How can a small protein grip a surface where oily side chains lie among glycines, exposed backbone and charged groups? Covering the oily parts is favorable, but any polar group buried along the way needs a new partner in place of water. This is the problem posed by a loop-rich site on a STAS domain-containing protein from Pseudonocardia.

The target sequence: MVRFDGAELSVEVCSPGLRVVRMAGVLDRTTVCRLAGLLATQLARPGCGGHLVVDLGEVGFFATDDLGPLRQAREAARASGVSLHLAGVSARTSLLPVGVTGALAEFSLFDTVERAQQELVGGHAAVGVGGPRDR

The starting design, an 85-residue minibinder: MTKKNRVFPRLYKAAAKAFVKIMEANPGVSIRDGLKASLDMMKAIKKKLDSLDDKLSEEEIAKIMFDFLGKEVKKLDKKIKKLNQ

Backbone model:
Amino acid sequence: MVRFDGAELSVEVCSPGLRVVRMAGVLDRTTVCRLAGLLATQLARPGCGGHLVVDLGEVGFFATDDLGPLRQAREAARASGVSLHLAGVSARTSLLPVGVTGALAEFSLFDTVERAQQELVGGHAAVGVGGPRDR
Amino acid sequence: MTKKNRVFPRLYKAAAKAFVKIMEANPGVSIRDGLKASLDMMKAIKKKLDSLDDKLSEEEIAKIMFDFLGKEVKKLDKKIKKLNQ
């Protein structure tokens, strides 16, 4: 049992159809399961639609490259009509082992949550879920 | 893969284990403050690795880098302990 809680997790609803799950700390075999569990909880809530963005920008160590729990969360999201995305890792790829970058590359990636919000809500997501009048 | 690319995952794994142990010993330090300090360490490790002569063998590179990692972990430990005070 790790006495240090290896991860801090939070949820923010940025707009209708876009939720951000933020993680800070160490992504290891235990904390990846905690993250996937929180994603499952979000998918079970009424009105969770459109997009889930996982902000990994404050993950300091990717201590696992086995992202199976996240792949399962992505499949569950897809089954619920929700697209799963990751954000916040691309600026750091030179500081990550190749196995980690390979596993992350299997997902939809945005440079930042802010970029994801712009792309998913500003034009693309808004059209898909009932958008602003000019798009 | 290059020799440096084969050594770096080993260094990264060791650094992650060291970080966890240091944070476990210093529960008053926020995860964000610990991560900021650890990023500085990882940048120093990567910079040192990239600077090494390409003619060195993989085992020579590993020996140099694990000695360097040991010094960097001690610096991180001292920094985290000060934050815990």

All structures and outcomes here are computed, not measured. Each variant is made from the parent sequence, meaning the best design so far. Residues belong to the binder unless marked as the target's.

Do Tyr12 to Arg, Ala16 to Tyr and Lys46 to Gln weaken the interaction with the target?

Yes, the predicted interaction is far weaker. In the parent sequence, Tyr12 on the first helix lies against target Phe61, Phe62, Leu96 and Pro97 and hydrogen-bonds to the target's Phe62 backbone. Ala16 meets target Phe61, and Lys46 target Leu95. The variant cannot be placed reliably, so its contacts offer no explanation.

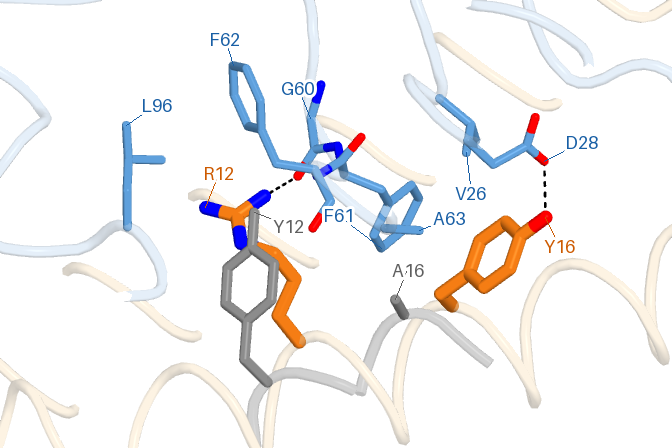
Tyr12 to Arg and Ala16 to Tyr near target Phe61 and Phe62, with old side chains gray, new ones orange and target residues blue. The close-ups each come from a single predicted structure, whose polar contacts are dashed; the discussion ignores those that don't recur across predictions.

Up, down or flat: where does binding go after Lys43 to Tyr?

Predicted binding is flat, and the parent sequence stays. Either side chain reaches from the second helix to target Leu95, suggesting that lysine's hydrocarbon stem serves as well as a ring.

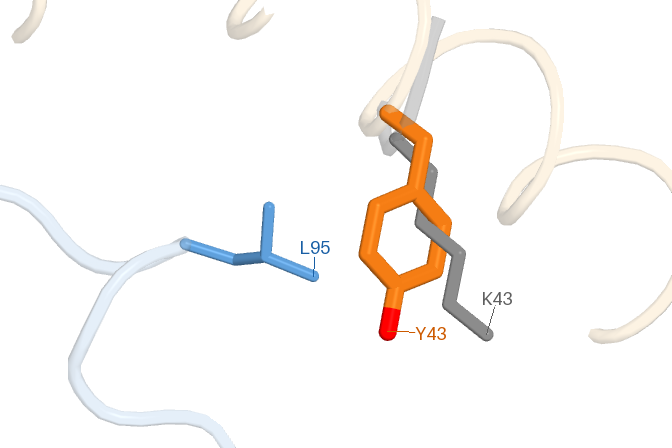
Lys43 to Tyr beside target Leu95.

Do Ala15 to Trp, Arg32 to Asn and Met41 to Trp disrupt association?

Yes, modelled association suffers badly. Trp15 gains contact with target Phe61, but Trp41 finds no lasting partner. Short, neutral Asn32 loses arginine's salt bridges to target Glu8 and Glu58, while Phe19, Met23 and Glu24 let go of target Phe4. Either loss could contribute.

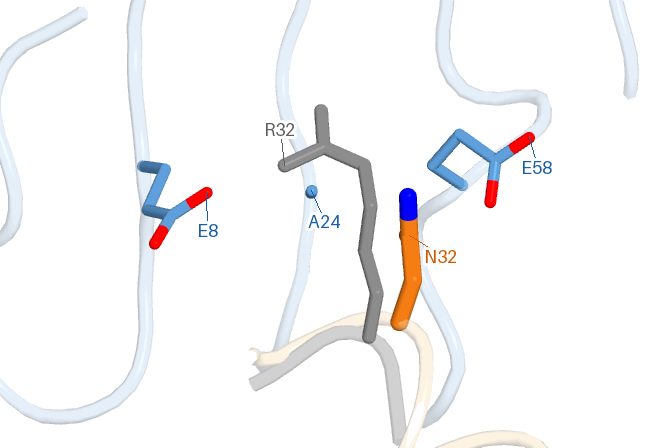
Arg32 to Asn near target Glu8, Ala24 and Glu58.

Which binds more tightly, the parent sequence or a variant with Phe8 to Tyr, Tyr12 to Phe and Lys43 to Arg?

The parent sequence, by a wide predicted margin. Tyr8 adds a hydrogen bond to the backbone of target Leu95, which Arg43 still touches. However, Phe12 lacks the hydroxyl that bonded to target Phe62, both rings leave target Leu96, and Arg32 loses target Glu8. The missing hydroxyl is a plausible cause, though not isolated.

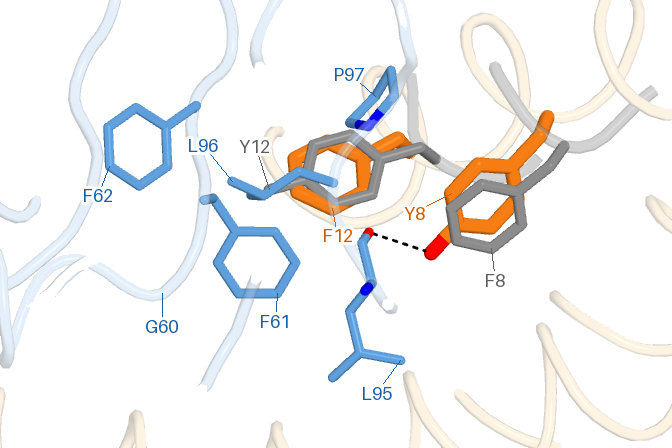
Tyr12 to Phe and Phe8 to Tyr near target Phe62, Leu95 and Pro97.

Do Asn5 to Asp, Pro9 to Asp and Met41 to Tyr weaken the interaction?

No, it is predicted to tighten, and all three mutations enter the parent sequence. Asp5 gains contact with target Val98, and Tyr41 rests on target Phe61, which methionine only grazed. These gains may outweigh Asp9 giving up most of proline's contact with target Pro97.

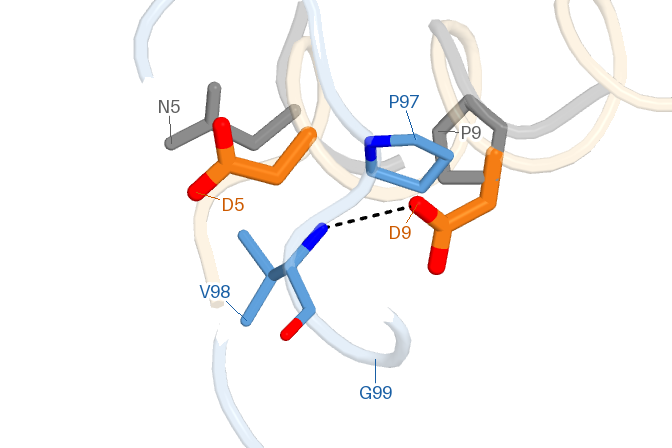
Pro9 to Asp and Asn5 to Asp near target Pro97 and Val98.

Is binding up, down or flat after Glu24 to Gln, Ser38 to Asn and Lys46 to Thr?

Sharply down in the prediction. Gln24 and Asn38 add hydrogen bonds to the target backbone at Phe4 and Gly60, respectively. But the shorter Thr46 only brushes target Leu95, Leu35 leaves target Phe61, and Arg32 loses its bridge to target Glu8. The new bonds apparently cannot compensate.

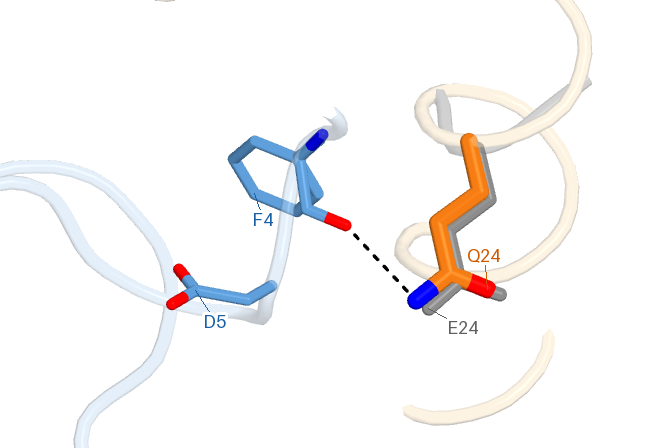
Glu24 to Gln near target Phe4 and Asp5, with the old binder overlaid on the new pose.

Is association disrupted by Phe19 to Leu, Leu35 to Val and Tyr41 to Glu?

Yes, computed association is much poorer. Leu19 no longer reaches target Val26, and positions 35 and 41 both lose target Phe61. Smaller or charged side chains probably cover this oily patch less well.

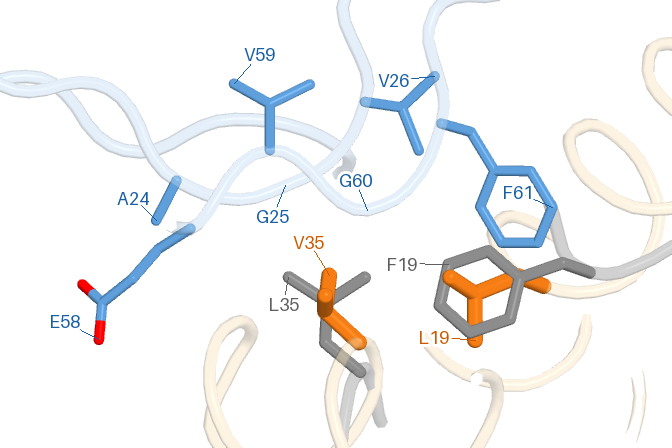
Leu35 to Val and Phe19 to Leu near target Val26, Gly60 and Phe61.

Compare a variant carrying Ala16 to Trp, Ala25 to Glu and Ser38 to Tyr with the parent sequence: which binds more tightly?

The variant is predicted to, and it becomes the parent sequence. Where alanine met only target Phe61, Trp16 spans target Phe4, Val26, Gly60 and Phe61. The binder shifts, and Phe19 leaves target Val26 and Phe61. Glu25 has no stable contact and Tyr38 merely skims target Gly60, so the broad indole ring is the likeliest contributor, though it is not tested alone.

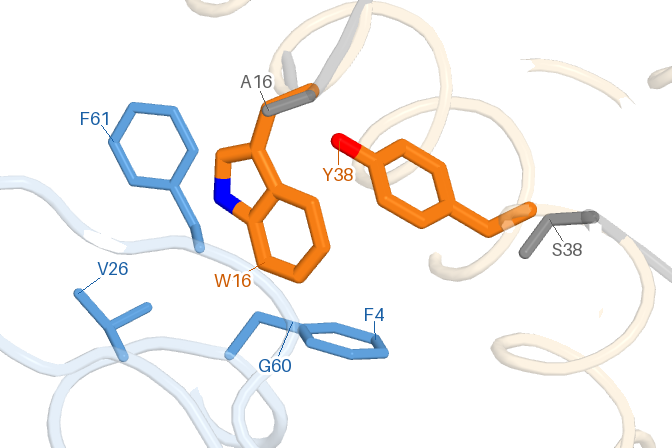
Ala16 to Trp and Ser38 to Tyr near target Phe4, Val26 and Phe61, with the old binder overlaid on the new pose.

Do Pro27 to Tyr, Tyr38 to Gln and Lys46 to Ser weaken the interaction?

No, the modelled interaction is essentially unaffected, and none is kept. Positions 27, in a loop, and 38 stay at the fringe. Ser46 trades packing against target Leu95 for a hydrogen bond to the target's Ser94 backbone, perhaps an even exchange.

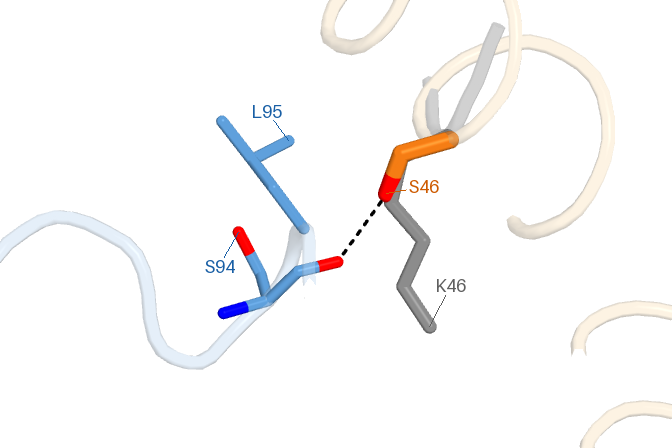
Lys46 to Ser beside target Ser94 and Leu95.

Does binding rise, fall or stay flat after Asp40 to Glu?

It is expected to stay flat, and Asp40 remains. Neither acid engages the target from this spot on the second helix, and the charge is unchanged.

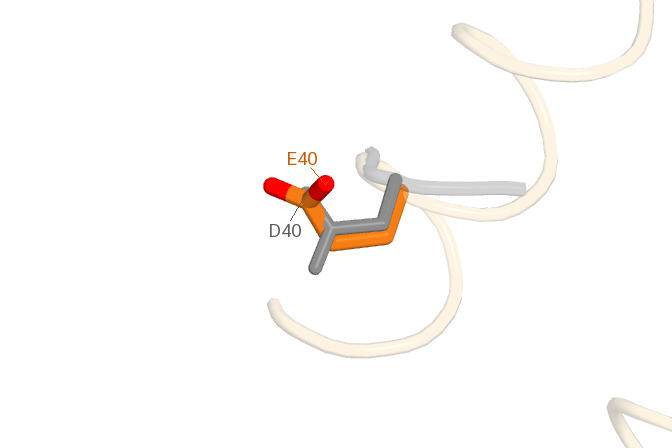
Asp40 to Glu, with no target residue near enough to draw.

Does Glu24 to Leu disrupt association?

No, predicted association is about the same, and the parent sequence stands. Glu24 touches target Met1 and hydrogen-bonds to its backbone, whereas leucine does neither. Contact with a potentially mobile chain end may be worth little.

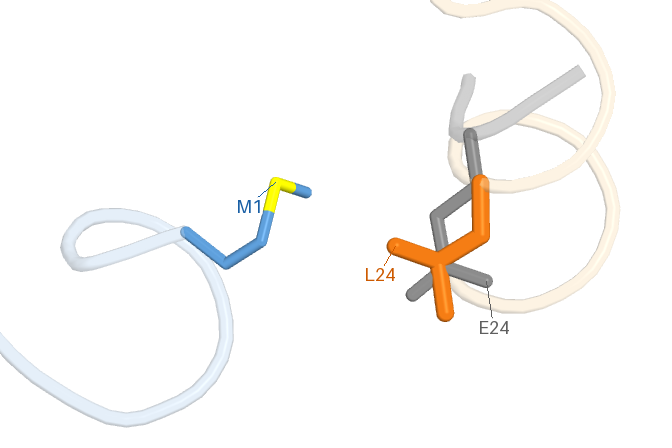
Glu24 to Leu near target Met1.

Which holds the target more tightly, the Ile31 to Tyr variant or the parent sequence?

The variant, according to the prediction, so Tyr31 is carried forward. From the second helix, isoleucine touched target Arg3 and Phe4. Tyrosine lies against target Val2, Phe4, Gly25 and Glu58 and hydrogen-bonds to the target backbone at Gly25, Glu58 and Gly60. The gain belongs to this single mutation, probably because it both covers oily surface and satisfies polar backbone.

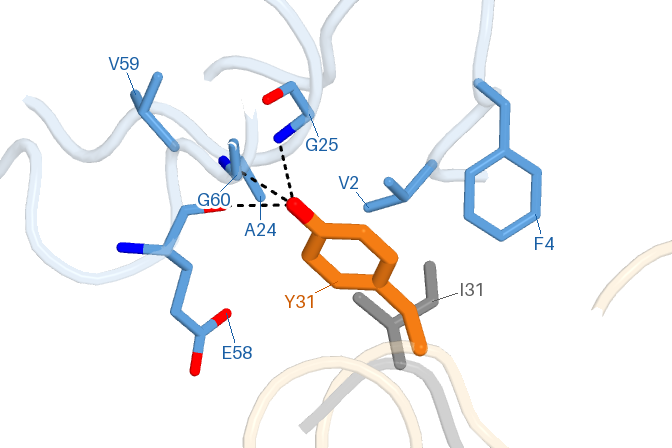
Ile31 to Tyr among target Phe4, Gly25, Glu58 and Gly60.

Is the interaction weakened by Phe8 to Tyr, Tyr12 to Leu and Leu39 to Ile?

Yes, the computed interaction weakens. Leu12 keeps target Pro97 but loses target Phe61, Leu96 and the Phe62 backbone bond. Tyr8 again bonds to target Leu95 while shedding other packing, and Ile39 settles against target Arg92. The original rings seem to fit better, although their contributions cannot be separated.

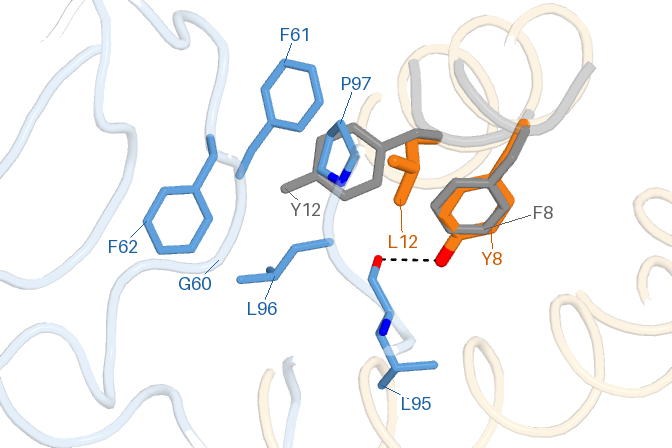
Tyr12 to Leu and Phe8 to Tyr near target Phe61, Phe62, Leu95 and Pro97.

Up, down or flat: how is binding after Asp5 to Glu, Tyr38 to His and Asp40 to Glu?

Flat, as modelled, so the parent sequence is retained. Glu5 preserves the contact with target Val98, while His38 and Glu40 have no consistent partner. These peripheral positions appear to accept similar side chains.

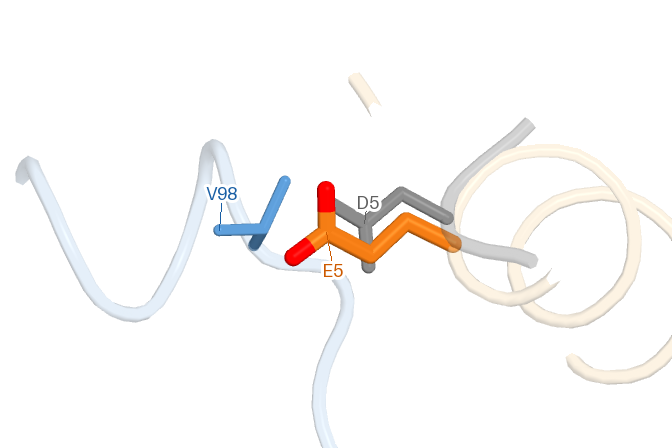
Asp5 to Glu beside target Val98.

Do Met1 to Pro, Trp16 to Tyr and Tyr31 to Leu disrupt association?

Yes, the predicted disruption is severe. Tyr16 keeps tryptophan's partners and adds a bond to the target's Arg3 backbone. But Pro1 loses target Val98, Leu31 cannot make tyrosine's hydrogen bonds, and Arg32 loses its bridge to target Glu58. This fits an important role for Tyr31 without clearing the other mutations.

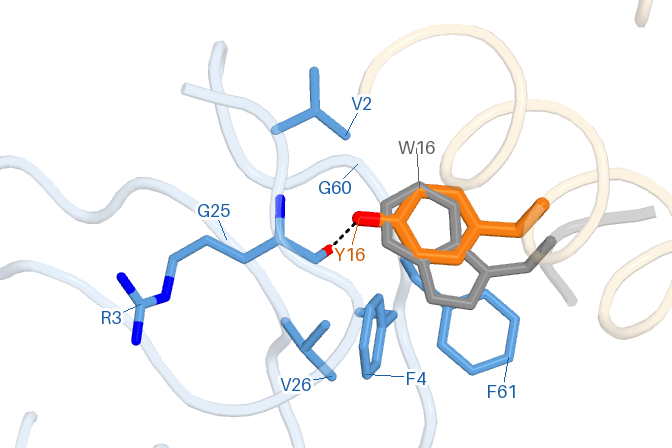
Trp16 to Tyr near target Arg3, Phe4, Val26 and Phe61.

Between the parent sequence and a variant with Arg32 to Ser, Ala44 to Lys and Lys46 to Arg, which binds more tightly?

Neither; their predicted binding looks equivalent, and the parent sequence stays. Ser32 replaces the salt bridge to target Glu58 with a hydrogen bond, Arg46 adds one to the target's Ser94 backbone, and position 44 remains off the interface. The bridge seems replaceable in this setting.

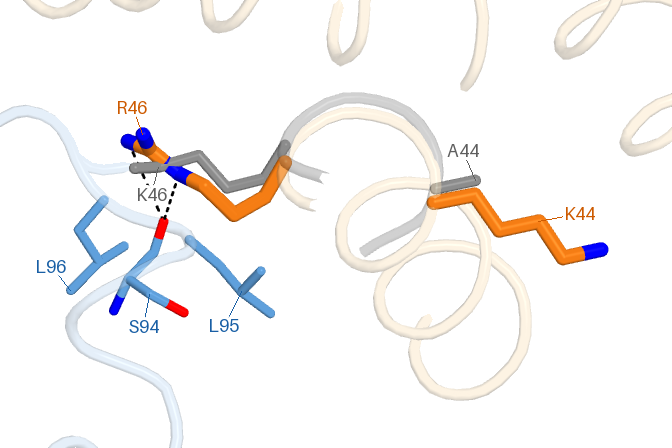
Lys46 to Arg and Ala44 to Lys, with target Ser94, Leu95 and Leu96.

The best design overall combines Asn5 to Asp, Pro9 to Asp, Ala16 to Trp, Ala25 to Glu, Ile31 to Tyr, Ser38 to Tyr and Met41 to Tyr. It is predicted to bind far better than the start, with a confidently modelled interface.

Its sequence: MTKKDRVFDRLYKAAWKAFVKIMEENPGVSYRDGLKAYLDYMKAIKKKLDSLDDKLSEEEIAKIMFDFLGKEVKKLDKKIKKLNQ

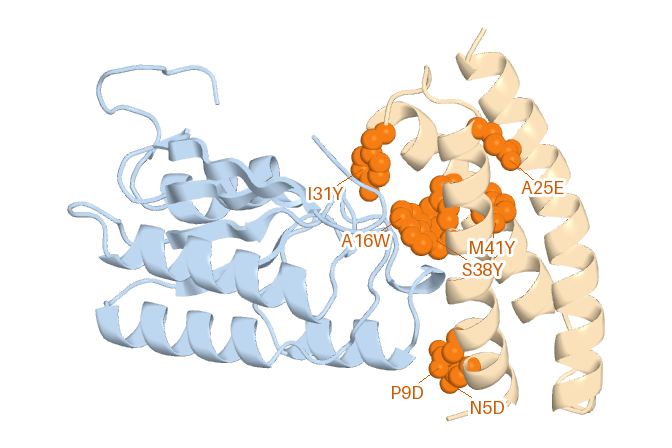
The final complex, with the target pale blue, the binder pale orange and side chains that differ from the start as orange spheres.

What, then, does this target want from a binder?

The predictions favor aromatic side chains that cover oily surface, with hydroxyls where they can reach backbone. Tyr31, bonding to target Gly25, Glu58 and Gly60, has the clearest support. Grouped mutations also point to Trp16 across target Phe4, Val26 and Phe61, Tyr12 at the target's Phe62 backbone, and Phe8 along target Leu95 to Pro97. Around these, nonpolar Phe19, Val20 and Met23 cover target Phe4, and position 32 supplies a polar partner for target Glu58. Positions 24, 40 and 43 tolerate the single mutations tried.

The predictions disfavor combinations that replace Tyr12 or Tyr31, strip cover from target Phe4 or Phe61, or gain hydrogen bonds at the expense of central packing.